# A Nanobody on the Helical Face of Mycothiol Maleylpyruvate Isomerase

## The surface and its first partner

The nanobody covers a face of mycothiol maleylpyruvate isomerase from Amycolatopsis that is built mainly from helices near the start of the chain and edged by a short loop. Every structure and binding outcome described here was computed by a structure prediction model; none was measured.

Target sequence: MADWTRRLAHEFAIHRLDAESALAEPPVTRYRTEFAEDGIDEFLAFLTPRRARPSGREGIVQVSTDTRTWTVLLQPDGPPMLGEGVPDLTLAGPADEVYRALWGRPNHAENVGDATLLEPLAAP

Starting nanobody sequence: QVQLVESGGGSVQPGGSLRLSCVVSGYTSSIDAVGWFRQVPGKGLEWVSGIERKPDPAYYADSVKGRFTISQDNAKNTVYLQMNSLKPEDTAMYYCAALELHPELGYSRGYWGKGTQVTVSS

Predicted complex (target, then binder):
Amino acid sequence: MADWTRRLAHEFAIHRLDAESALAEPPVTRYRTEFAEDGIDEFLAFLTPRRARPSGREGIVQVSTDTRTWTVLLQPDGPPMLGEGVPDLTLAGPADEVYRALWGRPNHAENVGDATLLEPLAAP
Amino acid sequence: QVQLVESGGGSVQPGGSLRLSCVVSGYTSSIDAVGWFRQVPGKGLEWVSGIERKPDPAYYADSVKGRFTISQDNAKNTVYLQMNSLKPEDTAMYYCAALELHPELGYSRGYWGKGTQVTVSS
Repeated sequence: MADWTRRLAHEFAIHRLDAESALAEPPVTRYRTEFAEDGIDEFLAFLTPRRARPSGREGIVQVSTDTRTWTVLLQPDGPPMLGEGVPDLTLAGPADEVYRALWGRPNHAENVGDATLLEPLAAP
Repeated sequence: QVQLVESGGGSVQPGGSLRLSCVVSGYTSSIDAVGWFRQVPGKGLEWVSGIERKPDPAYYADSVKGRFTISQDNAKNTVYLQMNSLKPEDTAMYYCAALELHPELGYSRGYWGKGTQVTVSS
């Protein structure tokens, strides 16, 4: 998917979660696994490394779905970047739950380890 | 304020065609892009196609390229999805969505319709 098309598709999708959360009985939109994993990859590989703000923390966050794993290095003086290492925090769950978690929306993803490391990673 | 109403869904046999319409009302001049998604029972929501308002390039998911065509009529504030060579796998609730982009202000807004059902079966 072209970079701009990728950006638009996920922008549309995240706003669907906001529209649903305004309902009195919110249905749970479930994203197709491949679509959600593409969104996780866009967030971690494209969006977060382009932040102007340094993370302010040092640590290693593993983001895992049933089929894929991303390892993110938090650098005090730079943005989060993909890398390798033994995680201080693992954020895991079905792809659509992890996708929601990275965008700061209601979710059932699991945090194992130092959950304070999510703050410099998650969307504003 | 912005509202989207889909229409044109229905039942067709494999190989058939349908045209979906999405009428956008409200502050339509602020809309930068319109897209189509579909919710397949048991598989979840996925992107189908999108079109930017200015300029108006069109984009497609691999699964529909060559069979679906998105277009727009700005005088009617309407976006169309022409669906040809329909397959049972295309059965889904189809939603249109609209997007306002405000990169200078650091935010965006999205709007969604309630959907229109497409059923492809013999």

Residues are numbered sequentially along each chain. In the starting model, the target's F12 was the central greasy contact, met by the binder's F37, A97, L99 and W112. At the loop, the binder's L45 lay against T29 and Y31, and its E46 formed a salt bridge with R32. W47 covered M1, T5, A9 and F35. At the other edge, the binder's E52 and L101 met W4, while S108 hydrogen-bonded to E11 and H15.

## The end of the first loop, facing F12

The first candidate carried V34T/G35N, two neighboring changes at the end of the first binding loop (CDR1). Predicted affinity fell sharply, and the working design stayed as it was. V34 and G35 had both sat at the fringe of the target's F12; with the changes, the model found no binding arrangement it could trust. Asparagine is larger and more polar than glycine, which may have suited the space beside a phenylalanine ring poorly.

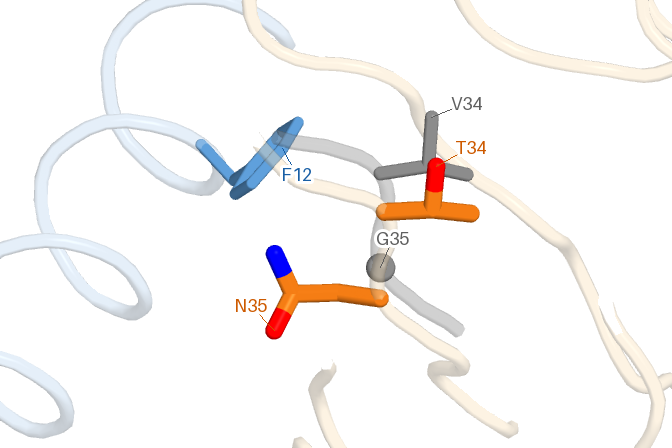
V34T/G35N beside the target's F12, with old side chains in gray, new ones in orange and target residues in blue. Throughout, dashed lines are the polar contacts of just the one model drawn; the text follows the consensus of the predictions, so the two can differ.

The next candidate, G35Y/R109T, joined a change at the same glycine to one in the third loop (CDR3). Predicted affinity again fell by a large margin, so nothing was carried forward. G35 had only skimmed F12, and R109 only H15; afterward no reliable pose remained. Tyrosine is aromatic, as F12 is, but its bulk may have been too much here. The pairing leaves the share of R109T unknown.

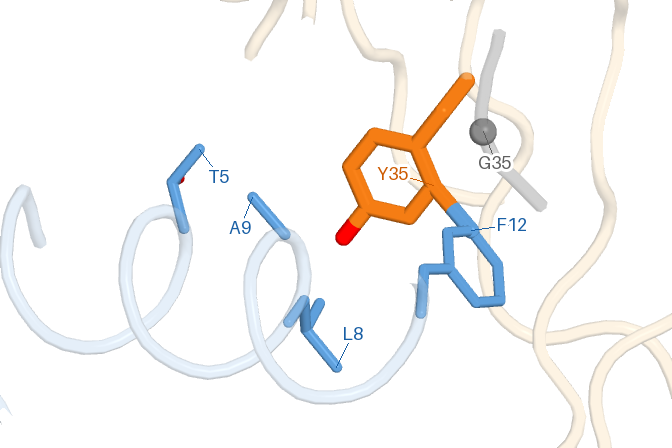
G35Y near the target's T5, L8, A9 and F12.

## The second loop and the tip of the third

D56L/A98Y placed a leucine in the second loop (CDR2) and a tyrosine in the third. Predicted affinity rose, and both changes entered the working design. The contacts at these positions do not explain why: residue 56 had no steady target contact before or after, and residue 98 stayed at the margin of F12. Elsewhere, A33 now lay against F12 and Y59 reached W4, while L101 lost W4.

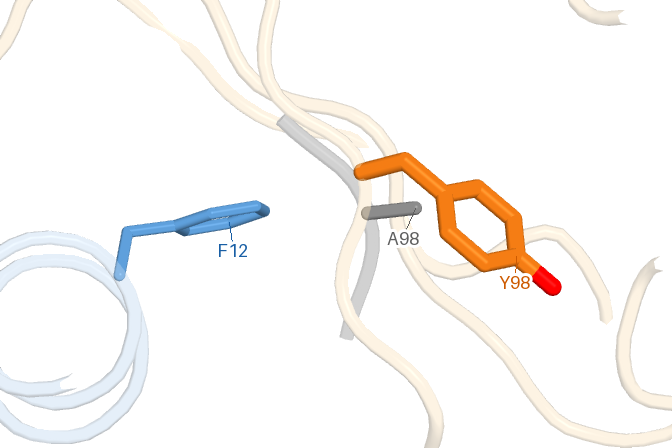
A98Y near the target's F12.

Y59H/Y107R then altered one tyrosine in each of those loops. Predicted affinity was essentially unchanged, and the working design was kept. H59 held W4 and T5 and gained a hydrogen bond to T5, but lost L8. R107 gave up Y107's contacts with L8 and E11, along with its backbone hydrogen bond to H15. Gains and losses may have offset each other, though the pair cannot show which mattered.

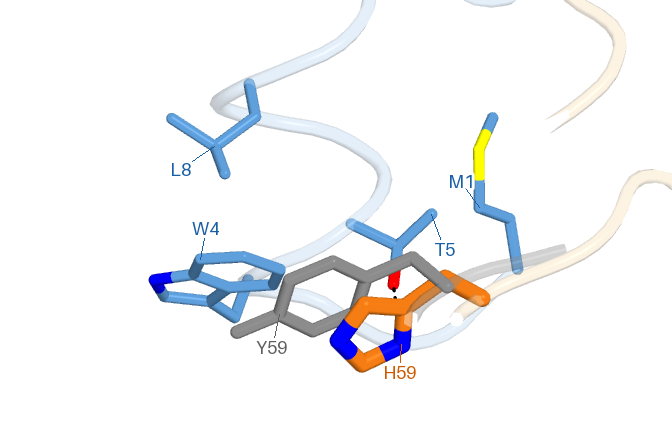
Y59H near the target's M1, W4, T5 and L8.

Y59F/Y98F removed a hydroxyl group at each position. Predicted affinity fell, and neither change was kept. F59 still covered W4 and T5, exchanging L8 for M1, and F98 remained at the edge of F12, as Y98 had been. A33 lost its contact with F12, but the contacts offer no clear reason for the fall.

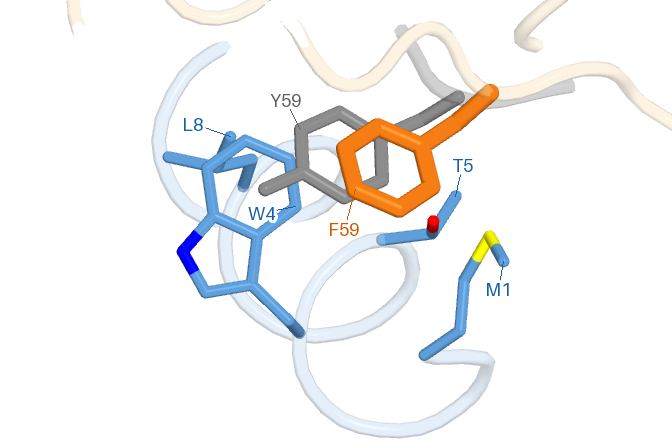
Y59F near the target's M1, W4, T5 and L8.

## The third loop against E11, F12 and H15

S108L/G110T changed two small residues late in the third loop. Predicted affinity fell greatly, leaving the working design in place. S108 had lightly touched H15, and G110 had brushed H15 and A19; the candidate gave no dependable pose. Leucine's greater bulk at 108 may have been hard to fit so close to the helix.

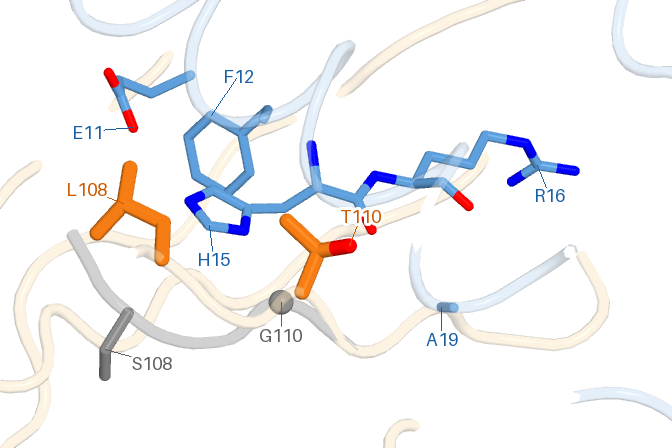
S108L/G110T laid onto the earlier design's pose, near the target's E11, F12, H15, R16 and A19.

In G35R/L99I, a long charged side chain replaced the first-loop glycine, and one hydrophobic residue replaced another in the third loop. Predicted affinity dropped steeply, and the changes were set aside. L99 had covered E11, F12 and H15, but no trustworthy arrangement survived in which to see its replacement. Arginine's size and charge probably sat badly beside F12, although L99I may have contributed.

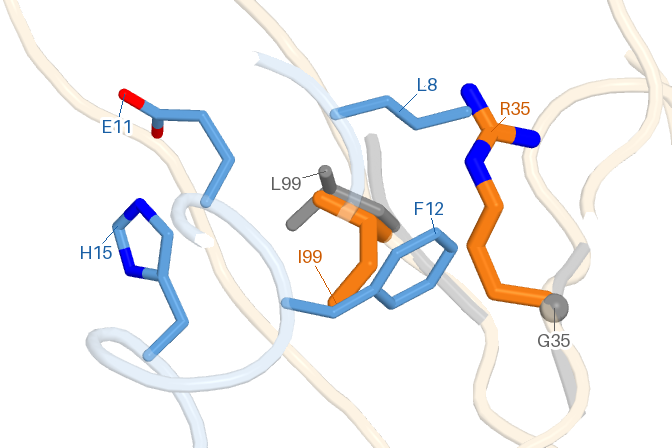
G35R/L99I laid onto the earlier design's pose, near the target's L8, E11, F12 and H15.

Y107V/R109T shortened two third-loop side chains. Predicted affinity fell, so the working design did not change. V107 lost L8, E11 and the backbone hydrogen bond to H15, while T109 touched H15 as slightly as R109 had. W112 gained a hydrogen bond to the backbone of F12. Valine's smaller surface may have left the helix less well covered, yet R107 had lost the same contacts without a predicted penalty, so lost contact alone is not a full explanation.

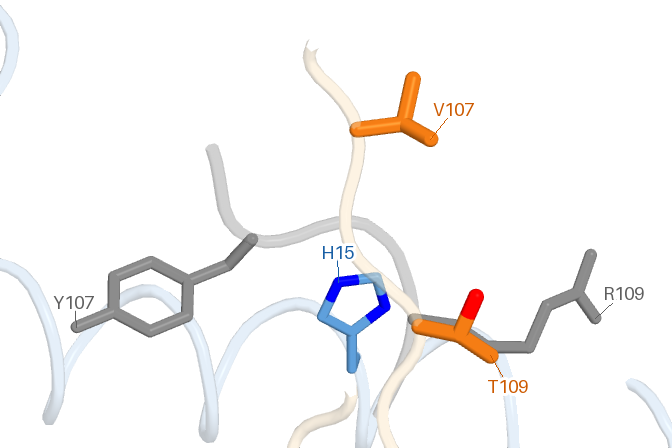
Y107V/R109T with the old binder laid onto the new pose, near the target's H15.

L99F/Y107M enlarged one hydrophobic side chain and replaced an aromatic one with a flexible one. Predicted affinity fell heavily, and both changes were dropped. L99 had rested on E11, F12 and H15, and Y107 on L8 and E11; the model could no longer place either with confidence. Phenylalanine's extra size at 99 may have been difficult to accommodate, but the two effects were not separated.

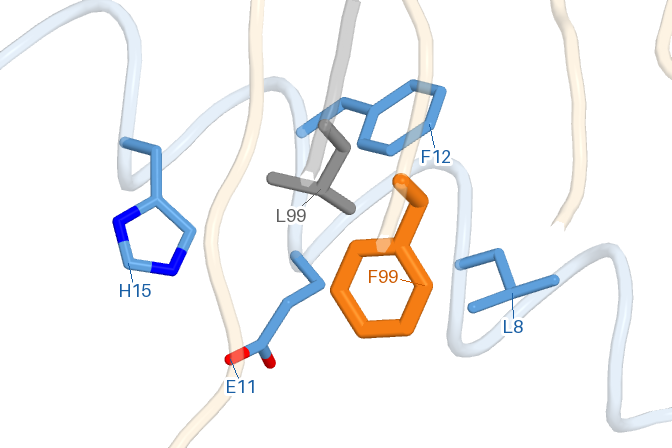
L99F near the target's L8, E11, F12 and H15.

S108K/G110E introduced a positive and a negative charge where serine and glycine had been. Predicted affinity again fell far, and the working design stood. The slight contacts with H15 and A19 gave way to a model without a credible pose. Lysine, like leucine before it, is much larger than serine, so crowding at 108 is a plausible cause; G110E remains entangled with it.

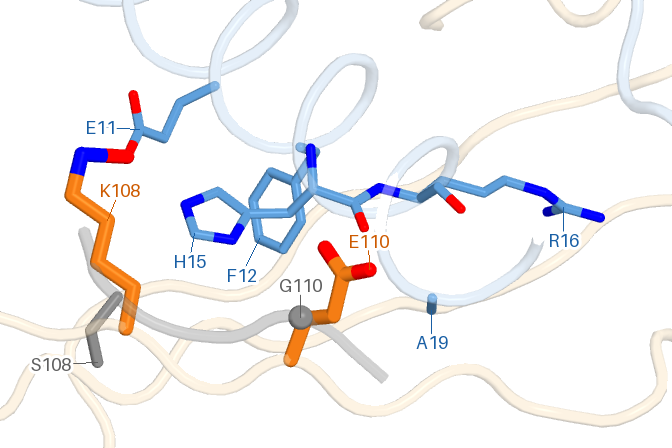
S108K/G110E near the target's E11, F12, H15, R16 and A19.

Y59G/L99G/G110I removed two side chains and added one. Predicted affinity rose, and all three changes joined the working design. G59 kept only a faint touch on T5, and G99 only one on F12, but I110 now lay against F12 and H15. The hydrophobic isoleucine probably suited the F12 ring, though the trio does not reveal how much each change gave. E46 also gained F35.

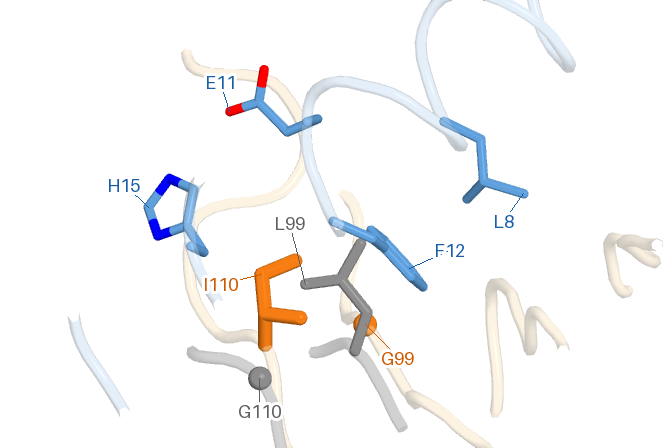
L99G/G110I near the target's L8, E11, F12 and H15.

## The base of the third loop and the wall beside L8

A97L/L101Y enlarged two third-loop side chains. Predicted affinity fell by a wide margin, and the candidate was not adopted. L97 stayed against F12, as A97 had, and residue 101 made no steady target contact in either form. The damage appeared elsewhere: Y95 lost R16, and Y107 lost F12. Added bulk may have shifted these neighbors.

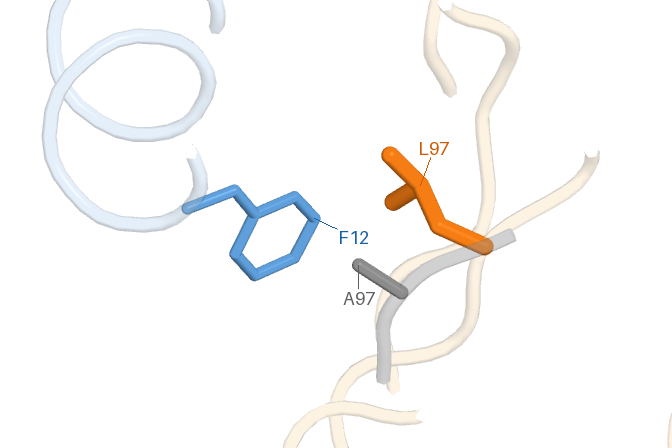
A97L near the target's F12.

A33W/A97V/Y98F combined a much larger first-loop side chain with two smaller adjustments in the third loop. Predicted affinity fell, and none of the three was retained. W33 made fuller contact with L8 and F12, V97 still met F12, and F98 lost its light touch there. More contact at 33 did not help the prediction; tryptophan's bulk may have carried a cost, but the combination hides its source.

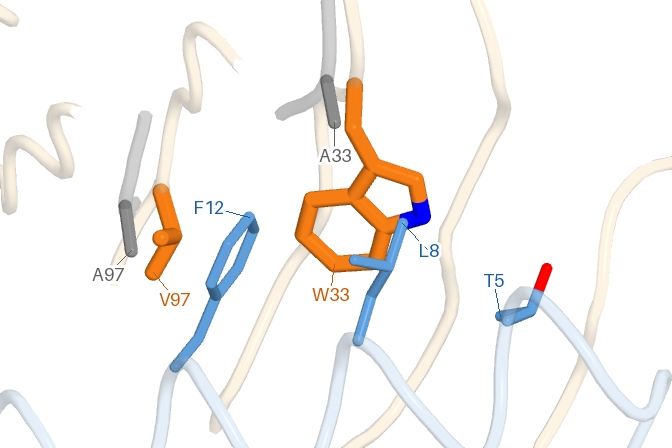
A33W/A97V near the target's T5, L8 and F12.

## From W4 to F12

G35A/E52H made a small addition in the first loop and replaced a charged second-loop residue with an aromatic one. Predicted affinity rose, and both changes were carried forward. A35 settled against F12, which G35 had merely grazed, and H52 lay firmly on W4, where E52 had made slight contact. An aromatic ring is a natural companion for tryptophan, and alanine adds little bulk; the two contributions remain unseparated.

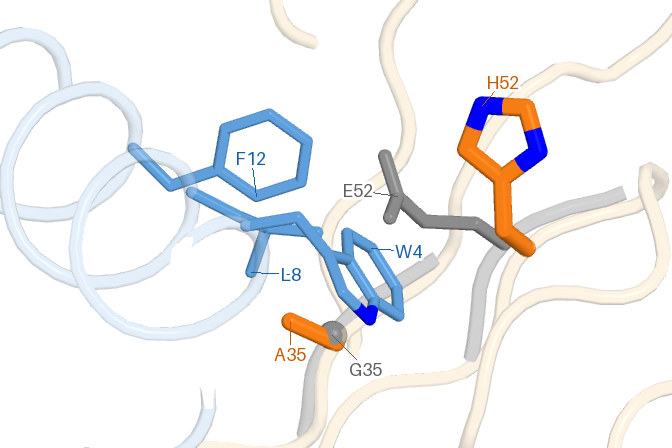
G35A/E52H near the target's W4, L8 and F12.

Y98F/I110H altered the tip of the third loop and its newer hydrophobic contact. Predicted affinity fell, and the working design was retained. H110 kept E11, F12 and H15 and even gained a hydrogen bond to E11, while F98 stayed at the margin of F12. Histidine's greater polarity may have matched F12 less well than isoleucine did.

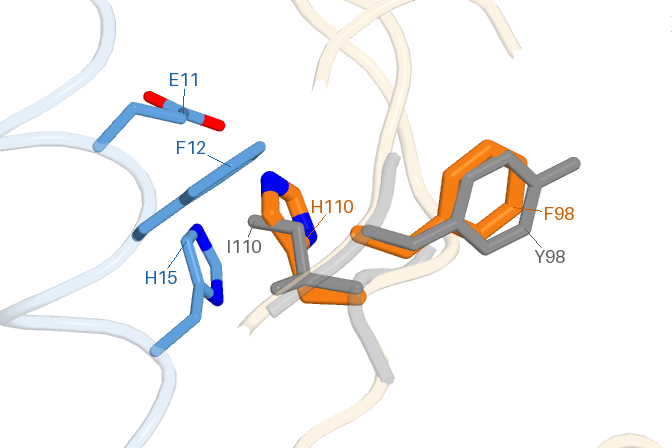
Y98F/I110H near the target's E11, F12 and H15.

P57F/Y98L put a large ring in the second loop and a leucine in the third. Predicted affinity fell, so neither change went forward. F57 covered W4 and T5, but P57's backbone hydrogen bond to W4 was gone, and H52 and L56 both lost W4. The bulky ring probably displaced its neighbors; L98 still only skirted F12.

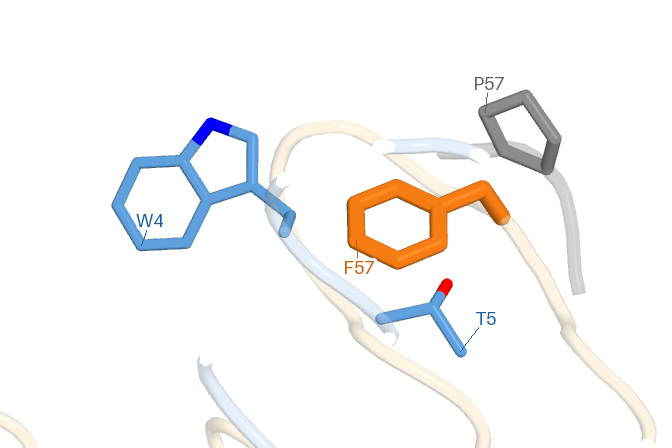
P57F near the target's W4 and T5.

G99T/L105I added a side chain at the glycine and reshaped a nearby hydrophobic one. Predicted affinity fell, and the working design remained. T99 gained contact with F12, while I105 lost L105's faint touch on E11. F37 lost A13, and Y107 lost F12. Threonine's added bulk may have disturbed that packing.

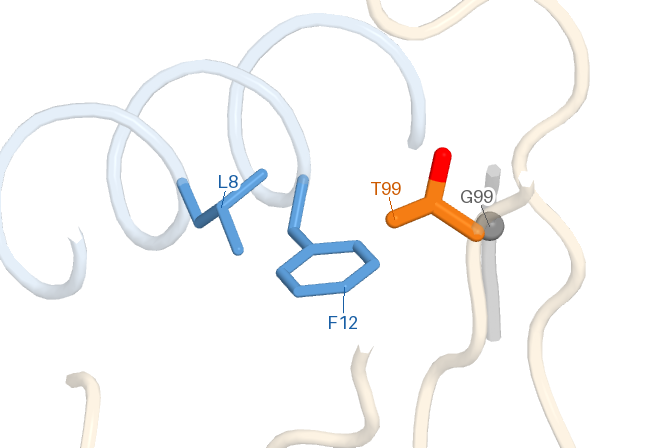
G99T near the target's L8 and F12.

L56Q/Y107M/I110V changed three contact residues at once. Predicted affinity fell, and none was adopted. Q56 kept W4, M107 kept L8, E11 and F12, and V110 kept F12 and H15 but lost E11. P57's backbone hydrogen bond to W4 also disappeared. Valine's smaller size could account for the lost E11 contact, not necessarily for the whole fall.

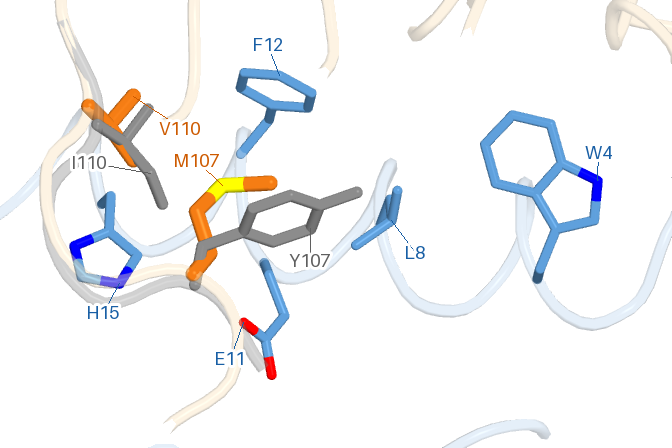
Y107M/I110V near the target's W4, L8, E11, F12 and H15.

The overall best was therefore the working design completed by G35A/E52H. Its predicted affinity was far above that of the starting nanobody, and its modelled interface was confident.

Final nanobody sequence: QVQLVESGGGSVQPGGSLRLSCVVSGYTSSIDAVAWFRQVPGKGLEWVSGIHRKPLPAGYADSVKGRFTISQDNAKNTVYLQMNSLKPEDTAMYYCAYGELHPELGYSRIYWGKGTQVTVSS

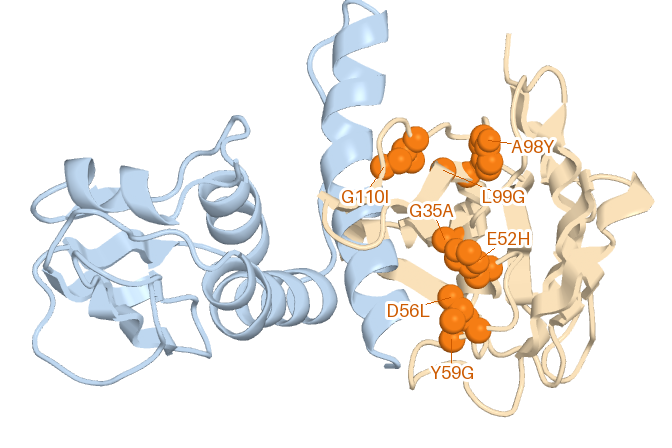
The whole final complex, with the target in pale blue, the binder in pale orange and the side chains that differ from the start as orange spheres.

## What this target wants from a binder

The predictions favor a hydrophobic center on F12, framed by F37, A97, I110 and W112. Position 110 did best with isoleucine; histidine and valine accompanied falls, as did threonine and glutamate in the earlier background, always alongside other changes. Position 35 favors a very small side chain: alanine appeared in a gain, while asparagine, tyrosine and arginine all appeared in steep losses.

Around W4, the predictions favor an aromatic histidine at 52, leucine at 56 and the proline at 57, whose backbone hydrogen-bonds to W4. At the loop, L45 and W47 supply hydrophobic cover, and the negative charge of E46 answers R32. These three framework residues were never varied, so their value is inferred from contacts alone.

The model also favors restraint. Glycine at 59 and 99 belonged to a successful combination, and serine at 108 is best left small. Tyrosine at 98 is worth keeping, though its light contacts do not say why. Tyrosine at 107 covers L8, E11 and F12, yet arginine there once came without a predicted loss. Above all, extra contact was no guarantee: W33, F57 and T99 each touched more of the target in candidates whose predicted affinity fell.